The starting design is a 118-residue nanobody that lies along a helix of its target, a DUF488 domain-containing protein from Methanobacteriales.

Target sequence: MQTGENLGDNIVYTVGHSNIELKKFIKLLKLHKVRSLVDVRSAPYSKYVPQFNKKDLELTLENKGVEYIYLGDKIGGKPKDEKYYINGKVQYNLVEETDAFKEGISVLISVAFCKKTVLMCSEENPYSCHRHHLIAQNLLKRGLKVFHLRGDGTLERAMMEDIQLKLF

Starting design: QVQLVESGGGLVQPGGSLRLSCAASGFTSGILLMNWYRQVPGQGLEWVTSISKRGITFYADSVKGRFTVSRDNPKSTVSLQMNSLKPEDTGVYYCMAVTRSRKIEAHWGQGTQVTVSS

Modelled complex:
């Protein structure tokens, strides 16, 4: 009953949908008993992976008892304003200082306290995605635990990058 | 219609203490997370502390050991006890509530000024 779902759990999970079939993605979420999905994609639409477009994904998840929440407008990895880019590359140190990002992190944490929560971006590899380098780092700074759900169903604990640098 | 009102700000000397309060009204569903942020002069908003509806607390490193957040759910209030205040704690302190009714929403107060100066 009270064990496992939100008990003592300062935990947020992450996942990348890649180009897999939606039913395989849903099976992955159910394997880990996920009850809420937070979509952190700045652009939640693609003609190449339409099974993950926001409208269709939301309906499918709700029919399967998984809540869908869109936060890509606050904690997405590709902000619209060019001031967050140097040489075409987004600067996460600038994005994380925005009011929208800080608010979005608090909203994400609130969802995670209610239900077992996964945040979702496109890339299966978390180490090439803002979900690790931007979102997970900020969750860790707030004292939460973060686990990356990999495509094979395994979990990897996210580590704070700044701590590793300071150990040298 | 929901409303958050901060109070308890003021001028205090370094090393002093203040207790901020955030009163919530108009909420028909429970508040999932109460947050304190501060706007420090010359900087953006800084997250200070959070408290969940179960009373689990989190603190920014800059305030750990000096600040204590507490929640009185029946009164819909959250308090922030600030001890050993430093000039760098100066700023406008905002409370923010994340709620769930039909959807997840963030609600902000108007802020209360804290000034730590000799």
């Amino acid at each position: 009953m009270q064990t496992g779902e939100n008990l003592g759990d300062n935990i947020v999970y992450t996942v990348g949908h890649s180009n897999i079939e939606l039913k395989k993605f849903i099976k992955l979420l159910k394997l880990h008993k996920v009850r809420s999905l937070v979509d952190v994609r700045s652009a939640p639409y693609s003609k190449y992976v339409p099974q993950f477009n926001k409208k269709d994904l939301e309906l499918t998840l709700e029919n399967k008892g998984v809540e869908y929440i869109y936060l890509g407008d606050k904690i997405g990895g590709k902000p619209k304003d060019e001031k967050y880019y140097i040489n075409g590359k987004v600067q996460y140190n600038l994005v994380e200082e925005t009011d929208a990002f800080k608010e979005g992190i608090s909203v994400l944490i609130s969802v995670a306290f209610c239900k077992k929560t996964v945040l979702m971006c496109s890339e299966e590899n978390p180490y090439s995605c803002h979900r690790h380098h931007l979102i997970a780092q900020n969750l860790l700074k707030r004292g939460l635990k973060v686990f990356h759900l990999r495509g094979d169903g395994t979990l990897e604990r996210a580590m704070m990058e700044d701590i590793q640098l300071k150990l040298f | 219609q929901v409303q958050l009102v901060e109070s308890g700000g003021g001028l205090v000397q370094p090393g002093g203490s203040l207790r901020l309060s955030c009163a919530a009204s108009g909420f028909t569903s429970g508040i999932l997370l109460m947050n304190w942020y501060r706007q420090v002069p010359g900087q953006g908003l800084e997250w200070v502390t959070s408290i969940s509806k179960r009373g689990i607390t989190f603190y920014a490193d800059s305030v750990k050991g000096r600040f204590t957040v507490s929640r009185d759910n029946p009164k819909s209030t959250v308090s922030l006890q600030m001890n050993s205040l430093k000039p760098e704690d100066t700023g406008v302190y905002y409370c923010m509530a994340v709620t769930r009714s039909r959807k997840i929403e963030a609600h902000w107060g108007q802020g209360t000024q804290v000034t730590v100066s000799s």

Numbering is sequential along each chain and follows no antibody scheme. The binder's framework residues Tyr37, Leu45 and Trp108 meet one end of the helix, at target Asp99, Lys102, Glu103 and Ser106. Farther along, binder Leu32 and Leu33 in CDR1 and Val98 in CDR3 surround target Ser110, while Ser52 and Phe58 in CDR2 rest against target Phe113. Binder Arg100 forms a salt bridge with target Glu67. All structures and outcomes here are computed, and none is measured in a laboratory.

Step 1. As long as the replacement of Ser52 by Ala is included, the binder is predicted to track the running best, here the starting design, closely. Either side chain touches target Phe113, so the hydroxyl appears dispensable. Ser52 stays.

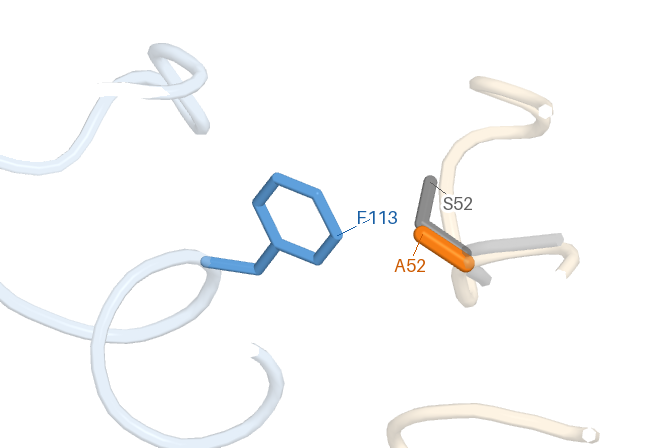
Ser52 to Ala beside target Phe113, with the old side chain gray, the new one orange and the target blue. Here and below, any dashes link polar atoms that lie close in one sampled model; the text counts only contacts that most of the models share.

Step 2. The short version for Thr99 to Ser is better predicted binding. This CDR3 position has no steady contact with the target before or after losing its methyl group, so the contacts do not explain the gain. Ser99 is carried forward.

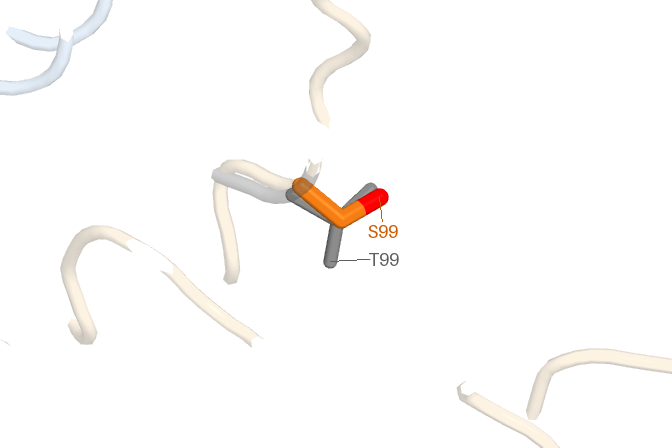
Thr99 to Ser, with no target residue near enough to draw.

Step 3. Modelled binding after Ile56 to Val and Ala106 to Ser is on par with that of the running best. In CDR3, Ser106 turns a packing contact with target Glu103 into a hydrogen bond. In CDR2, the shorter Val56 lets go of target Asp9, and elsewhere binder Ile104 loses target Ile69. These effects may cancel, and neither replacement is kept.

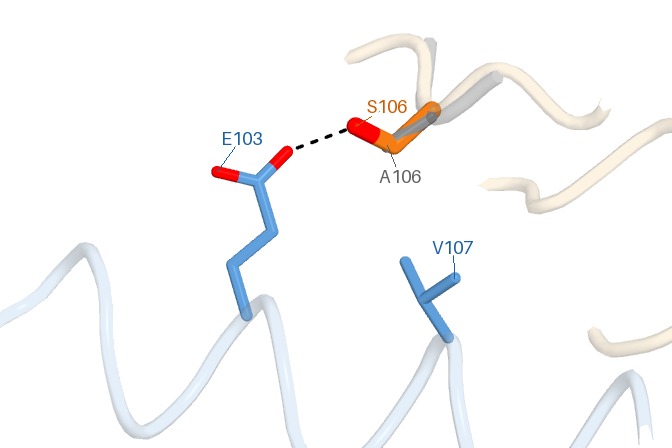
Ala106 to Ser, with target Glu103 and Val107.

Step 4. With Phe58 to Tyr in place, the binder is expected to underperform the running best. The ring still meets target Phe113, Gly143 and Leu144, but no longer Asn10. An added hydroxyl may be unwelcome on this largely nonpolar patch, and Phe58 is retained.

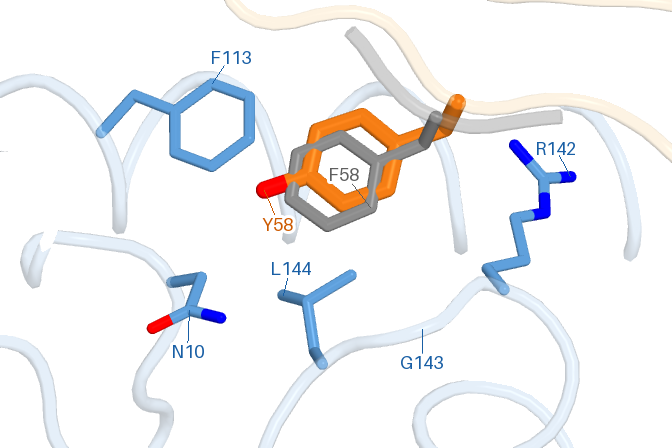
Phe58 to Tyr among target Asn10, Phe113, Gly143 and Leu144.

Step 5. As long as it carries Arg100 to Gln, the binder is predicted to fall behind the running best. The CDR3 salt bridge to target Glu67 becomes a hydrogen bond, and binder Ile104 loses target Ile69. These losses may outweigh the relief of removing a positive charge near target Lys115. Arg100 stays.

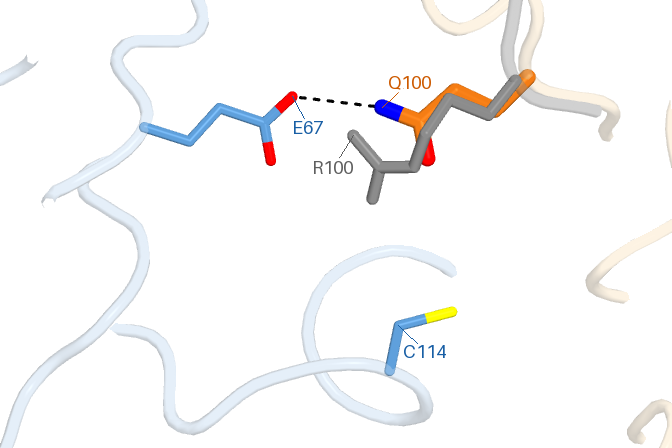
Arg100 to Gln, with target Glu67 and Cys114.

Step 6. For Leu33 to Met with Ala106 to Val, the prediction in short is far better binding. Met33 keeps target Ile109, Ser110 and Phe113 but gives up target Ser106. Val106 still lies against target Glu103, and binder Ile56 gains contact with target Phe113. Flexible methionine and bulkier valine may fit the helix more snugly, though neither can be credited alone. Both are carried forward.

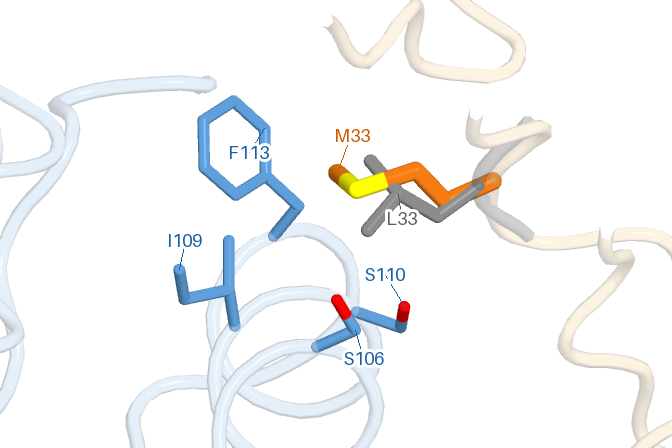
Leu33 to Met, with target Ser106, Ile109, Ser110 and Phe113.

Step 7. Computed binding after Ser52 to Tyr and Ile56 to Gln is far worse than that of the running best. Both positions still touch target Phe113, with Tyr52 adding target Ile109 and Gln56 losing target Gly8. Binder Met33, however, loses target Phe113, possibly crowded out by the new ring. Binder Leu45 also loses its backbone hydrogen bond to target Asp99, and Trp108 its packing against target Glu103. The pair is dropped.

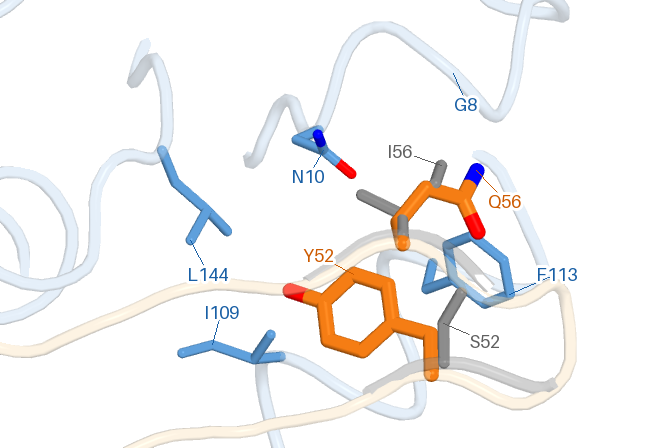
Ser52 to Tyr and Ile56 to Gln, with target Gly8, Ile109 and Phe113.

Step 8. With Leu32 to Phe and Phe58 to Lys in place, the binder is predicted to fall far below the running best. Phe32 keeps target Ser110 and Cys114, while Lys58 hydrogen-bonds to target Asn10 but leaves target Leu144. The bond from binder Leu45 to target Asp99 goes, as does the contact of Val98 with target Val107. A charge on the nonpolar patch is a plausible cause, though the larger Phe32 may contribute. Neither is kept.

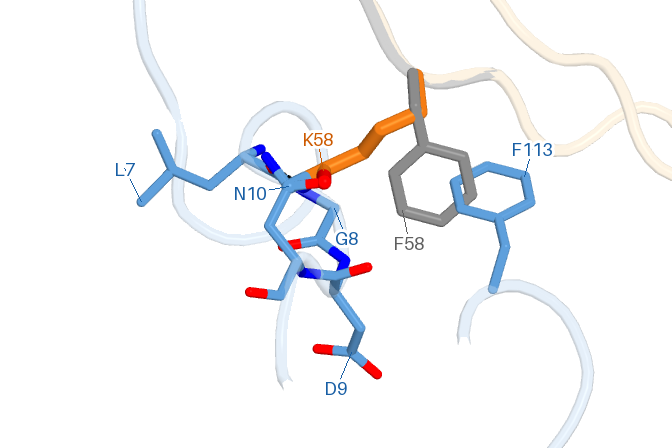
Phe58 to Lys near target Asn10 and Phe113, with the old binder laid onto the new pose.

Step 9. As long as Phe58 to Leu is included, the binder is expected to outbind the running best. Leucine gives up target Asn10 but holds target Phe113 and Leu144, suggesting that a compact, branched hydrocarbon fits them better than a flat ring. Leu58 is carried forward.

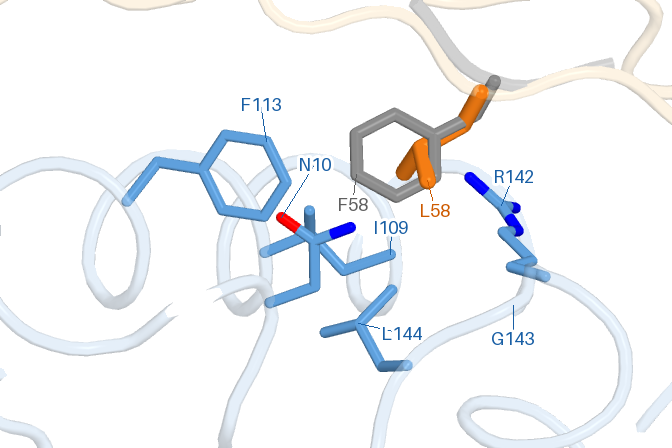
Phe58 to Leu, with target Asn10, Phe113 and Leu144.

Step 10. The short version for Ile56 to Arg is no predicted change. Arginine maintains the contact with target Phe113, perhaps through its hydrocarbon stem, and reaches target Gly8, while binder Tyr37 stops packing against target Lys102. Ile56 stays.

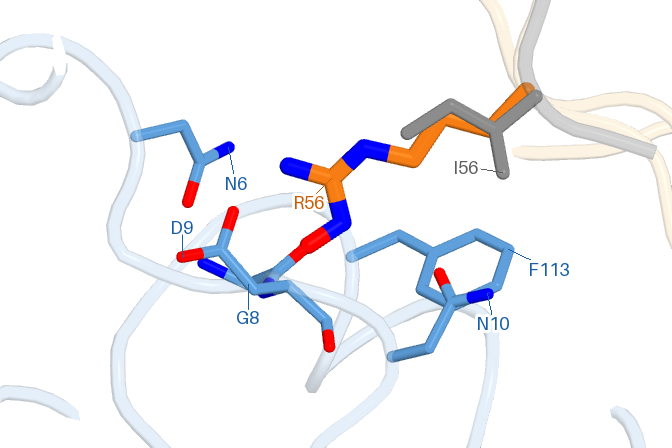
Ile56 to Arg, with target Gly8, Asp9 and Phe113.

Step 11. Predicted binding after Leu58 to Asp is far worse than that of the running best. Aspartate abandons target Phe113 and Leu144 and only grazes target Arg142. Binder Tyr37 loses its packing with target Lys102, and Trp108 its hydrogen bond to target Glu103. Since aspartate resembles leucine in shape, the patch probably needs nonpolar character. Leu58 is retained.

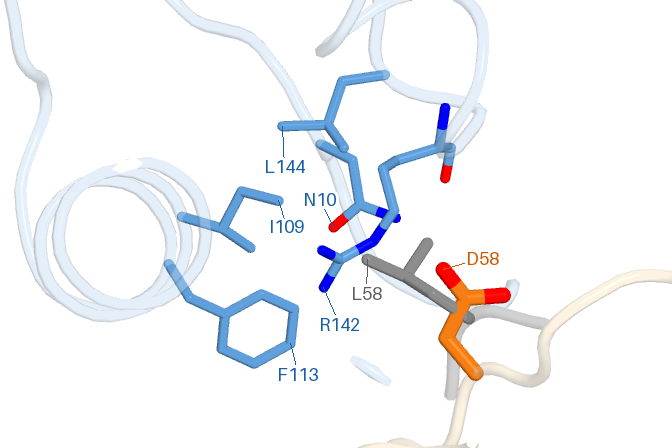
Leu58 to Asp, with target Phe113, Arg142 and Leu144.

Step 12. With Leu58 to Pro and Arg100 to Glu in place, the binder is predicted to underperform the running best by a wide margin. Proline loses target Phe113 and Leu144, merely brushing target Arg142. Glu100 gains a salt bridge to target Lys115 but now faces the like charge of target Glu67. Either replacement could be costly, and both are dropped.

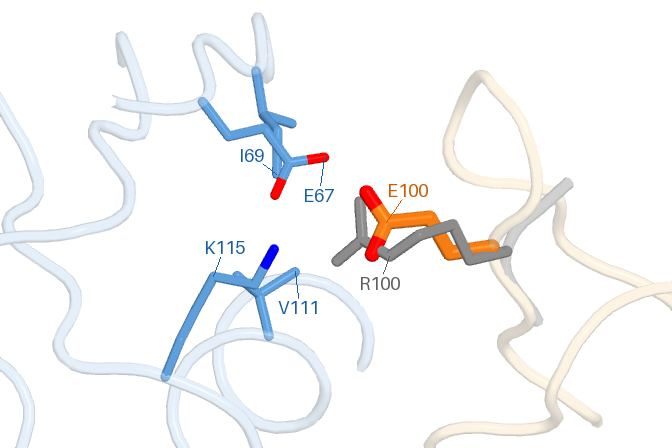
Arg100 to Glu, with target Glu67 and Lys115.

Step 13. As long as Ile56 to Ala and Met96 to Leu are included, the binder is expected to stay level with the running best. Even alanine reaches target Phe113. In CDR3, Met96 only skims target Glu103 and Ser106, and Leu96 skims just the former. Binder Leu45 loses its bond to target Asp99 at no evident cost. Neither replacement is kept.

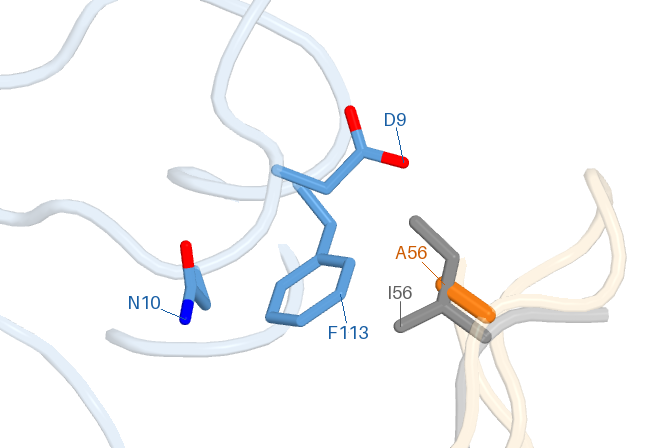
Ile56 to Ala, with target Asp9, Asn10 and Phe113.

Step 14. For Asn35 to Tyr, the prediction in short is unchanged binding. The CDR1 asparagine hardly reaches target Ser106, whereas tyrosine rests on it and hydrogen-bonds to its backbone and to target Ser110. Lost packing of binder Tyr37 with target Lys102, and of Leu58 with target Leu144, may offset these gains. Asn35 stays.

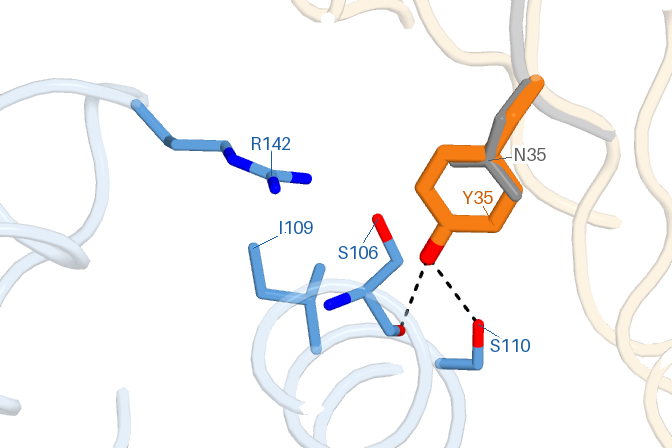
Asn35 to Tyr, with target Ser106, Ile109 and Ser110.

Step 15. Modelled binding after Leu58 to Arg and Arg100 to Gln is worse than that of the running best. Arg58 keeps target Leu144 and hydrogen-bonds to target Asn10 but loses target Phe113, which binder Arg54 now touches. Gln100 reduces the salt bridge with target Glu67 to a hydrogen bond, and binder Tyr37 loses packing with target Lys102. Poorer nonpolar contact at position 58 may be responsible. The pair is dropped.

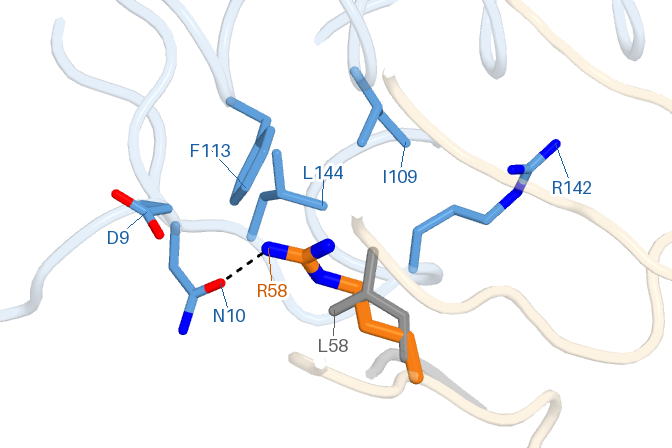
Leu58 to Arg, with target Asn10, Phe113 and Leu144.

Step 16. With Leu58 to Tyr and Val98 to Asp in place, the binder is predicted to do far worse than the running best. It cannot be placed reliably on the target, so its contacts are unknown. Leu58 had covered target Phe113 and Leu144, and Val98 target Val107 and Ser110. Burying a hydroxyl or a charge at these sites is plausibly costly, and neither replacement is kept.

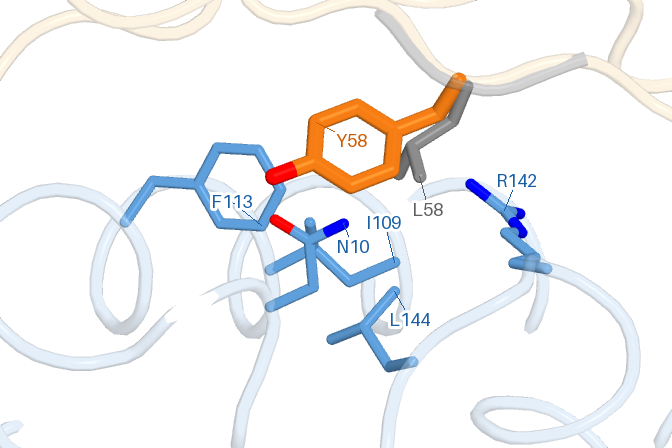
Leu58 to Tyr near target Phe113 and Leu144, with the variant laid onto the earlier design's pose.

Step 17. As long as Arg100 to Gln is the only replacement, the binder is predicted to track the current running best closely. A hydrogen bond again replaces the salt bridge to target Glu67, and binder Ile104 loses target Val111. The contrast with step 5 suggests that the value of this salt bridge depends on the rest of the interface. Arg100 stays.

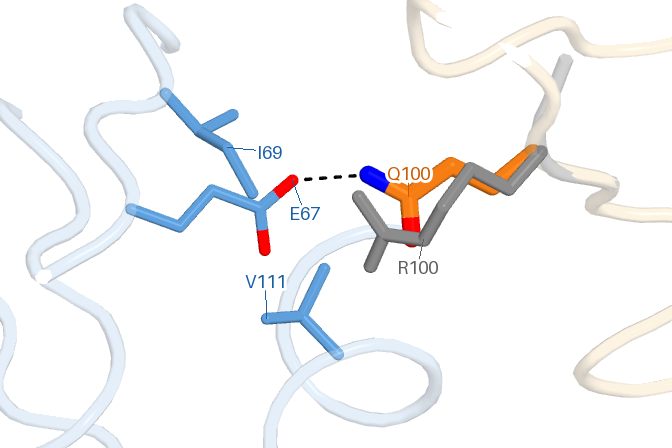
Arg100 to Gln, with target Glu67, Ile69 and Val111.

The best design overall is that of step 9, combining Leu33 to Met, Phe58 to Leu, Thr99 to Ser and Ala106 to Val. Its interface is modelled with confidence, and its predicted binding is far better than that of the starting design.

Final design: QVQLVESGGGLVQPGGSLRLSCAASGFTSGILMMNWYRQVPGQGLEWVTSISKRGITLYADSVKGRFTVSRDNPKSTVSLQMNSLKPEDTGVYYCMAVSRSRKIEVHWGQGTQVTVSS

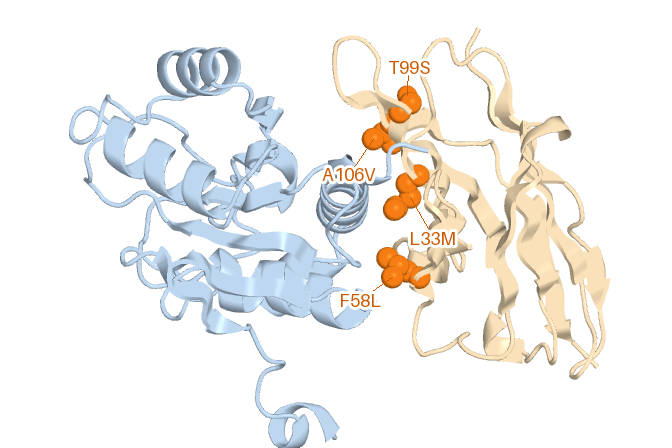
The final complex, with the target pale blue, the binder pale orange and side chains that differ from the start as orange spheres.

Against this target, the predictions favor medium-sized nonpolar side chains along the helix. Binder Leu58 on target Phe113 and Leu144 is the clearest case. Met33 over target Ile109, Ser110 and Phe113 is favored jointly with Val106 beside target Glu103, and binder Leu32, Val98 and Ile104 extend the packing. Framework Tyr37, Leu45 and Trp108 supply hydrogen bonds, although no step varies them. Binder Ser99 is preferred to threonine for no visible reason. Arginine is the safest partner for target Glu67 at binder position 100, with glutamine tolerated in the improved design.

Binder position 56 accepts varied side chains, and extra hydrogen bonds from positions 35 or 106 bring no net predicted gain in the variants tried. The predictions disfavor tyrosine or aspartate at position 58. On the weaker evidence of paired replacements, they also disfavor a positive charge or proline there, a bulky ring at 32 or 52, and an acidic side chain at 98 or 100.